User: What chemical problem does this site on a bacterial carboxyltransferase domain-containing protein pose for a 63-residue minibinder?

Target: MELHSAGENAMMLYLGKETSPEVSARVQAAALAVELALGDDLIDLVPSYASLLIVYNALTADHLSVAHRVHQCLDDLGSGEAAEGNTVVLPVYYHPEAGEDLEALAERAALSVDDVIALHSNAEYRVYAIGFAPGFAYLGQVDERIAAPRLATPRQKVPRGAVAIADRQTAVYPAVSPGGWNLIGRCPLRMFDPQATPTMPVSVGDRVRFEPIDRDRFLSLGGEL

Starting binder: MREMDIMVEIYREILGEDAEFRIFLFRGYVLDQFYDEEVFSDEELREFFRDLAERTAEYLRSR

Predicted starting complex, target first:
């Protein structure tokens, strides 16, 4: 575990060198311990794949005292046990009209489209990070057989709800945005809705499964093509 | 790092004191999606980063 300064009011805690469920659980256990250790001096915790960004109130705590308190609470951290997250099921219309790269990804993998859909939807994913945009949840790990590098040239406009693969990661785009991930389908649900409670259907540490749905079901759930 | 310079400018404008650690967090994620500078004009990048910063501000208010 390594703790590095990230400016005057933040530190980055590194908890592993690779993405894994074990490292992700360690990140979440560390987040709980740091939250307790820093109390009111803590402004924000931002967990990611193998790191935790700690943002603290520089008006009430200095860098050295924060670093000491963080080190101390982590010395007591055993195997680490984070609270188990929720399991969230996201419906996905897997079809070339909704996933422009679905056929190309299948061809690259030497699989049928149905095999790609089965491998993607039968897996259980973990939310490792939420970033880029509100509601953009990085899910892993995608089966190696359907893993694919980002597109050579990113699209200028990826539609809201696009379900995509890049390397061993998958995600649902929460809004129209540029992007270079391989598009394989579309989810009709909103991944960020500022008028909803909660505003996002997933949180870091949750499990996600994808449920294949047909076109009629996709449209009935409010999906747009 | 043209897209990063544009993002930093807009995030500081819109998010104010919240901008610096958001910029720090999002560098890798921004580069993940904008890795070919030739595809996007400066105006397209500005429009996108304004929209993103505004949605981020809305999210921060909702917490």

Advisor: The site is mostly loops, where aromatic rings and prolines lie among exposed backbone groups and a few charges. A binder has to cover the greasy surfaces while offering partners to the polar groups it takes out of water. All structures and outcomes here are a model's predictions, plausible but untested by experiment.

User: What happens if the binder changes tyrosine 35 to glutamate and phenylalanine 48 to methionine?

Advisor: The pair is predicted to weaken binding. In the starting design, Tyr35 lies against target Arg150, Leu151, Pro154 and Gly180, while Phe48, in the binder's third helix, covers target Phe132, Ser177 and Pro178. The variant cannot be placed reliably, so its contacts are unknown, and neither edit can be blamed alone.

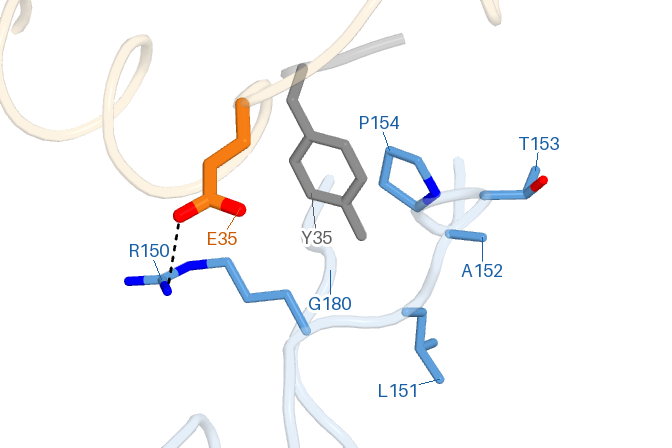
Tyrosine 35 to glutamate near target Arg150, Leu151 and Pro154, with the old side chain gray, the new one orange and target residues blue. In every panel, a dashed line is a polar contact in that particular model; the text goes by what most predictions agree on, which may be fewer bonds.

User: What about valine 39 to histidine?

Advisor: Predicted affinity stays about level. This binder loop position trades packing and a backbone hydrogen bond with target Gln156 for packing against Thr153 and Pro154, while binder Asp36 loses touch with that proline. The gains and losses may simply cancel.

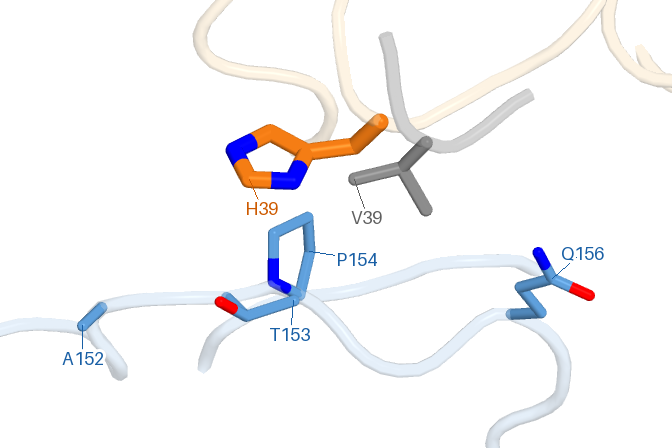
Valine 39 to histidine beside target Thr153, Pro154 and Gln156.

User: And phenylalanine 34 to aspartate with leucine 52 to valine?

Advisor: This design is less likely to bind, by the model. Binder Phe34 originally rests on target Phe132 and Pro178, and binder Leu52 on target Ala133. No dependable arrangement emerges for the variant. A charge beside nonpolar rings could be costly, as could the shorter reach of valine.

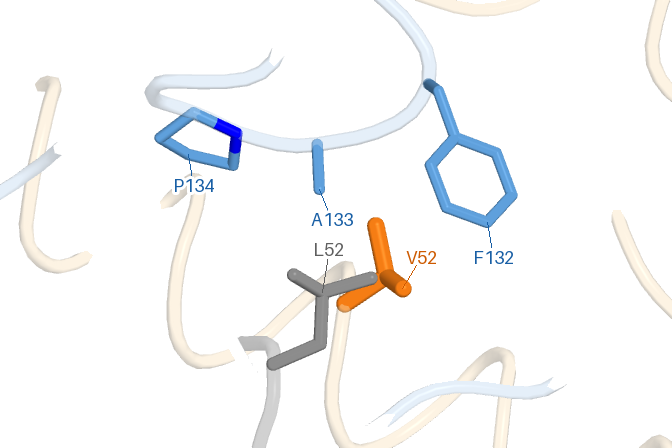
Leucine 52 to valine near target Phe132, Ala133 and Pro134.

User: How does glutamine 33 to valine fare?

Advisor: It is expected to hurt. From the binder's second helix, Gln33 touches target Phe132 and Gly179 and hydrogen-bonds to Tyr173 and the backbone of Gly180. Valine's side chain can make neither bond, a plausible cause, although the variant's placement is uncertain.

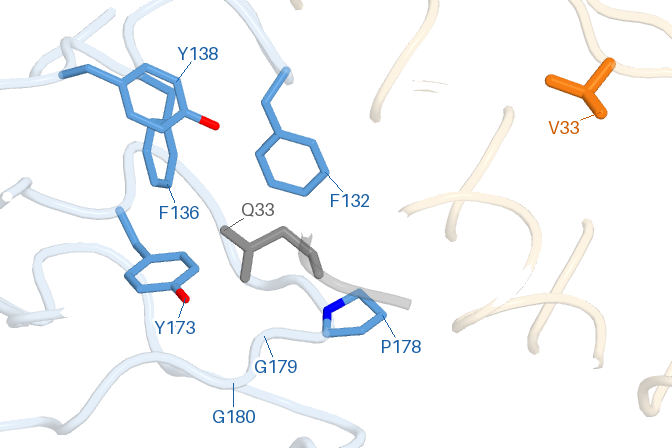
Glutamine 33 to valine, laid onto the earlier design's pose, near target Phe132, Tyr173 and Gly180.

User: Suppose the edit is tyrosine 35 to methionine?

Advisor: The design performs about the same in silico. The binder's loop gives up the tyrosine's packing and its hydrogen bond to the backbone of target Leu151, and methionine finds no lasting partner. Apparently a residue can touch a broad surface without being essential.

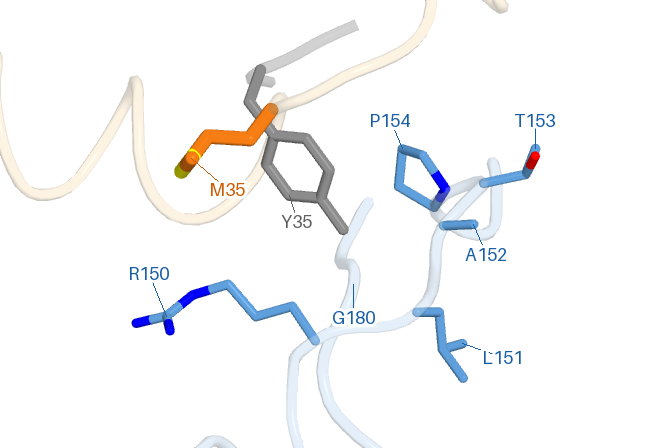
Tyrosine 35 to methionine beside target Arg150, Leu151, Pro154 and Gly180.

User: What does arginine 22 to valine do?

Advisor: It is expected to make little difference. Arg22, in the binder's second helix, forms a salt bridge with target Asp44, whereas valine makes no consistent contact. That particular bridge seems dispensable.

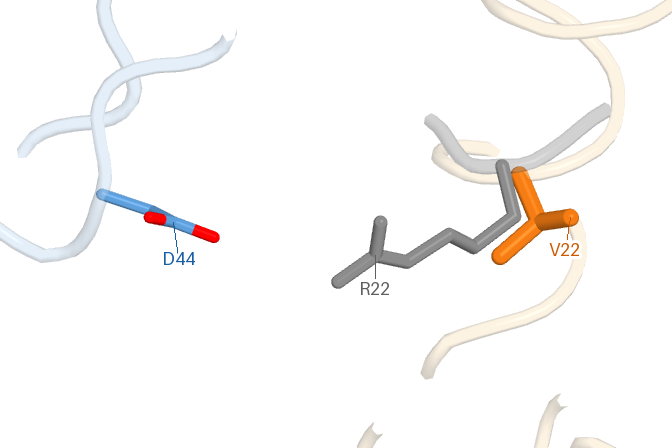
Arginine 22 to valine near target Asp44.

User: And aspartate 32 to proline together with arginine 63 to glutamate?

Advisor: Predicted affinity decreases sharply, so the starting design remains the running best. Binder Asp32 normally forms a salt bridge and a backbone hydrogen bond with target Arg150, plus a hydrogen bond to Trp181. Binder Arg63 pairs with target Asp44. The variant has no trustworthy pose. Proline may distort the second helix and glutamate may repel Asp44, but this design cannot separate the two.

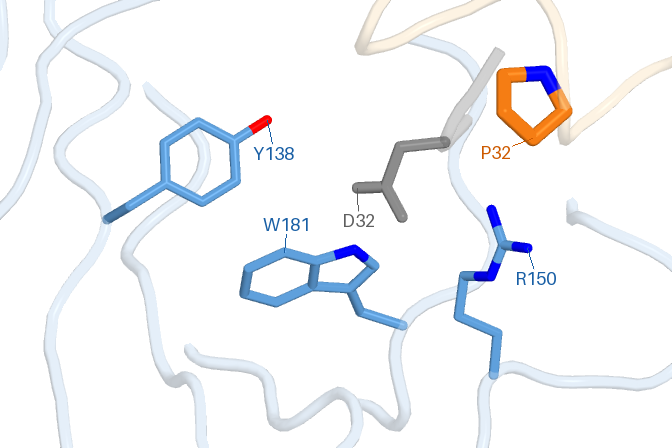
Aspartate 32 to proline, laid onto the earlier design's pose, near target Tyr138, Arg150 and Trp181.

User: What about phenylalanine 21 to arginine?

Advisor: This edit is predicted to strengthen binding greatly, and the design becomes the running best. Phe21, in the binder's second helix, only grazes target Leu53. Arginine lies against target Val55, while binder Arg22 loses its salt bridge. A long carbon chain with a water-friendly tip may suit this strand surface, but the contacts alone do not explain so large a gain.

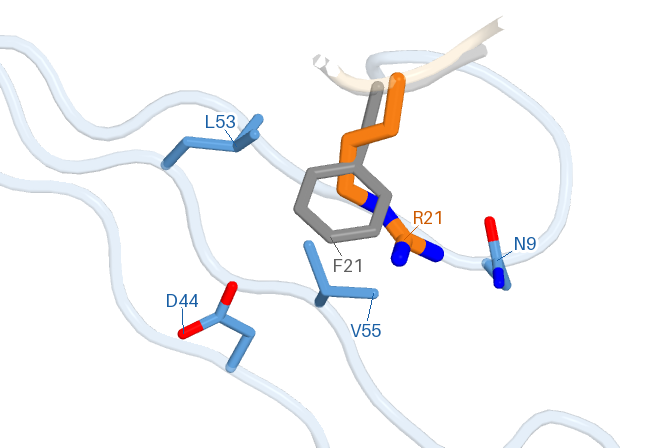
Phenylalanine 21 to arginine among target Asn9, Asp44, Leu53 and Val55.

User: With that carried forward, what does arginine 63 to glutamate do alone?

Advisor: It is expected to hurt badly. The binder's last residue loses its salt bridge to target Asp44 and finds no stable replacement. Since the edit also reverses the charge, repulsion may add to the cost of the missing bridge.

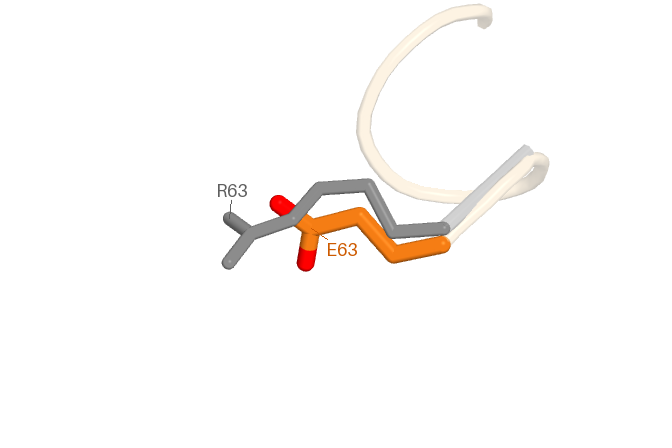
Arginine 63 to glutamate, with the old binder laid onto the new pose and no target residue close enough to draw.

User: How about phenylalanine 26 to isoleucine plus tyrosine 29 to phenylalanine?

Advisor: That design underperforms the running best in silico. Both edits sit in the binder's second helix. Position 26 leaves target Gly131 and merely brushes Phe132. Without its hydroxyl, position 29 loses a hydrogen bond to target Ser48, and its ring shifts from Gly131, Phe132 and Tyr138 to Ala133 and Phe136. Other contacts form, but binder Gln33 and Phe48 both come off target Phe132. Either edit could drive this rearrangement.

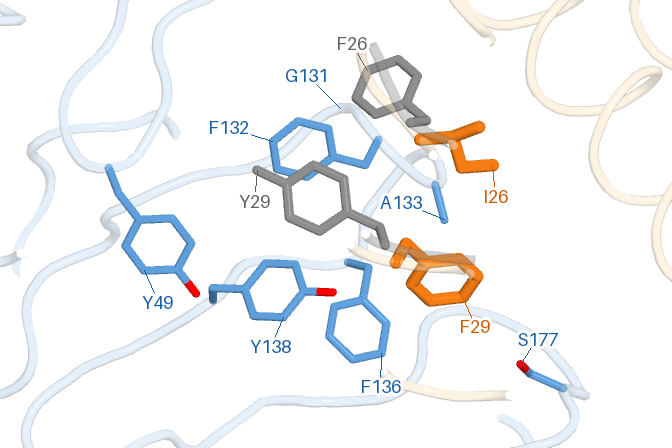
Tyrosine 29 to phenylalanine and phenylalanine 26 to isoleucine near target Gly131, Phe132, Ala133, Phe136 and Tyr138.

User: What about phenylalanine 48 to methionine by itself?

Advisor: The model makes this design much less likely to bind. Methionine keeps the contact with target Pro178 but loses Phe132 and Ser177. Being hydrophobic is apparently not enough here, perhaps because a flexible chain cannot reproduce a ring's broad face.

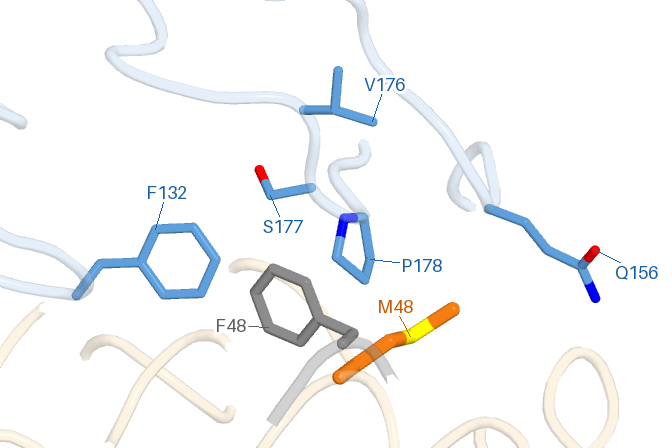
Phenylalanine 48 to methionine beside target Phe132, Ser177 and Pro178.

User: And phenylalanine 48 to histidine?

Advisor: Predicted affinity decreases. Histidine also retains only target Pro178, and among several shifts elsewhere, binder Tyr29 loses its hydrogen bond to target Ser48. The smaller, more polar ring may be a partial substitute, which would fit a milder loss than with methionine.

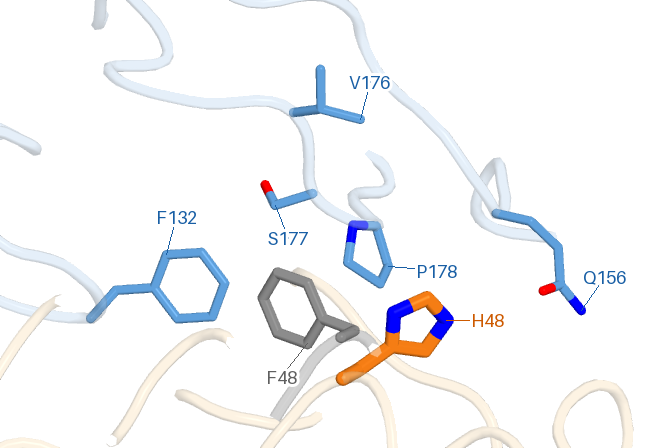
Phenylalanine 48 to histidine near target Phe132, Ser177 and Pro178.

User: What of phenylalanine 48 to alanine?

Advisor: It is predicted to weaken binding greatly. Alanine still touches target Pro178, but no longer Phe132 or Ser177. All three replacements lose those same partners, suggesting that this position needs a large, flat, nonpolar side chain to span the two target loops.

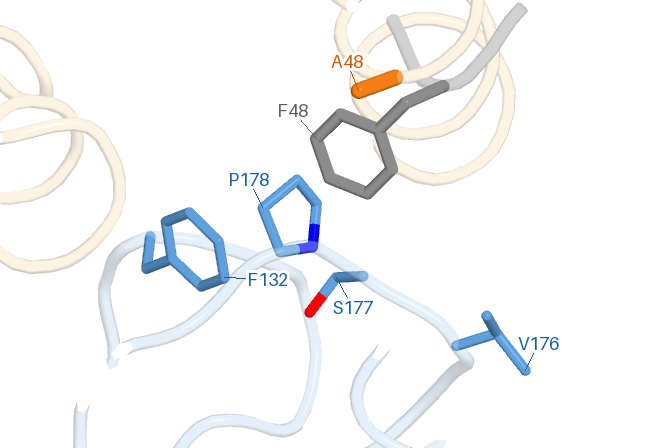
Phenylalanine 48 to alanine with target Phe132, Ser177 and Pro178.

User: How does valine 39 to leucine with tyrosine 59 to tryptophan compare?

Advisor: It underperforms by a wide margin in silico. Binder Leu39 preserves valine's contacts with target Pro154 and Gln156. In the binder's third helix, Trp59 keeps target Pro134, Phe192 and Met200 and adds Gly131. However, binder Phe26 and Tyr29 both lose that glycine, and Tyr29 loses its bond to target Ser48. The bulkier ring may displace its neighbors, though leucine's role is not isolated.

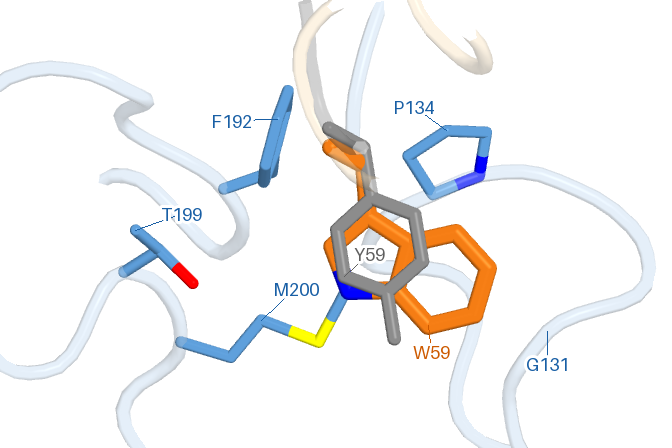
Tyrosine 59 to tryptophan among target Gly131, Pro134, Phe192 and Met200.

User: And phenylalanine 26 to glutamine with glutamate 58 to leucine?

Advisor: Predicted affinity increases, and both edits join the running best. Where binder Phe26 leans on target Gly131, glutamine sits against Phe132 and hydrogen-bonds to its backbone. Leu58, in the binder's third helix, touches target Pro194 as glutamate does, but offers a nonpolar surface. Either change could account for the gain, which comes despite some lost packing at binder Gln33 and Tyr35.

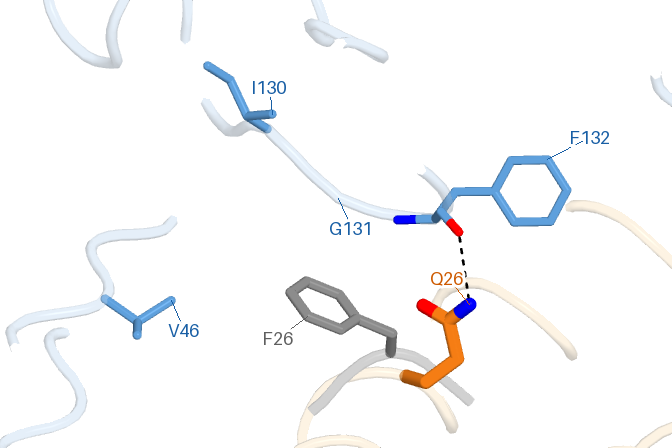
Phenylalanine 26 to glutamine near target Val46, Gly131 and Phe132.

User: What does phenylalanine 34 to isoleucine do?

Advisor: It is expected to help, giving a new running best. This binder loop residue lets go of target Phe132 but stays on Pro178. Meanwhile, binder Gln33 gains packing against target Tyr173 and Gly179, and binder Phe40 reaches target Arg155. A smaller side chain that remains nonpolar may let its neighbors settle closer.

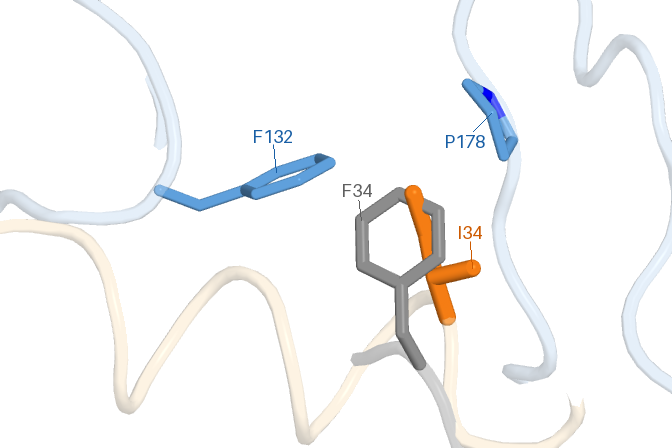
Phenylalanine 34 to isoleucine beside target Phe132 and Pro178.

User: And glutamine 33 to isoleucine?

Advisor: Binding is predicted to weaken. Isoleucine keeps target Phe132 and reaches Phe136 and Trp181, but gives up Gly179 and both the packing and the hydrogen bond with Tyr173. Together with the valine result, this suggests that a branched nonpolar side chain cannot replace glutamine's reach and polar tip.

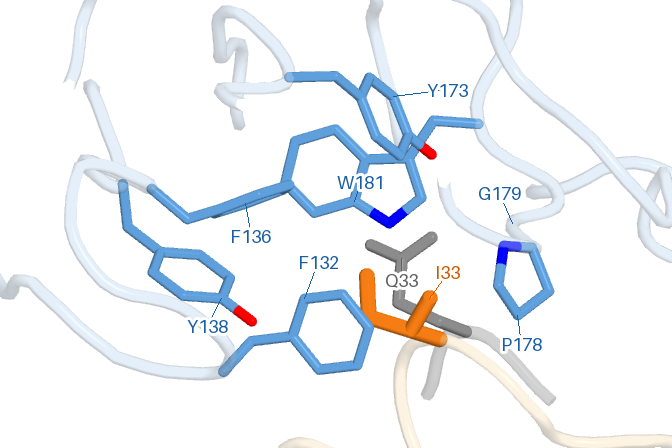
Glutamine 33 to isoleucine among target Phe132, Phe136, Tyr173 and Trp181.

User: Which design comes out best overall?

Advisor: It is the one combining phenylalanine 21 to arginine, phenylalanine 26 to glutamine, phenylalanine 34 to isoleucine and glutamate 58 to leucine. By the model, it is far more likely to bind than the starting design, and its interface is predicted with confidence.

Final binder: MREMDIMVEIYREILGEDAERRIFLQRGYVLDQIYDEEVFSDEELREFFRDLAERTALYLRSR

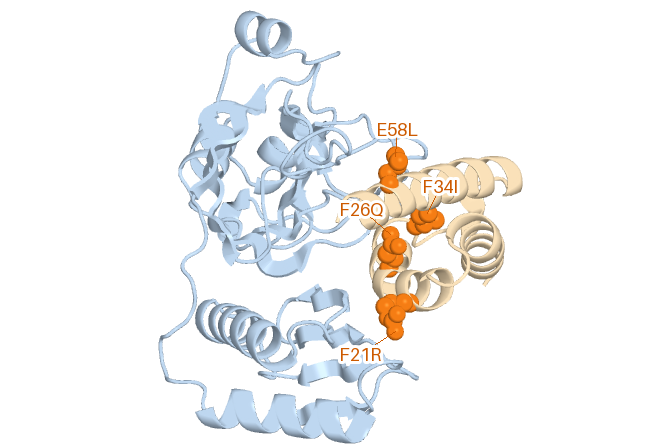
The whole final complex, with the target pale blue, the binder pale orange and side chains that differ from the start as orange spheres.

User: So what does this target want from a binder?

Advisor: The predictions favor nonpolar packing around target Phe132 and Pro178, interwoven with hydrogen bonds. On the binder, that means phenylalanine at 48, a moderately sized nonpolar residue such as isoleucine at 34, and glutamine at 33 to bond with target Tyr173. Toward the target's strands they favor two binder arginines: Arg63 pairs with target Asp44, and Arg21, in the final design, lies on target Leu53 and Val55 and hydrogen-bonds to Asn9.

Evidence from paired edits is less certain. It supports binder Gln26 for a bond to the target backbone and Leu58 for nonpolar packing, along with keeping the binder's Tyr29, Asp32, Leu52 and Tyr59. Binder positions 22, 35 and 39 each tolerate a substitution with little predicted change.

The predictions disfavor a negative charge at binder position 63, valine or isoleucine at 33, and smaller or more flexible side chains at 48. More tentatively, they argue against proline at 32, aspartate at 34 and extra bulk at 59.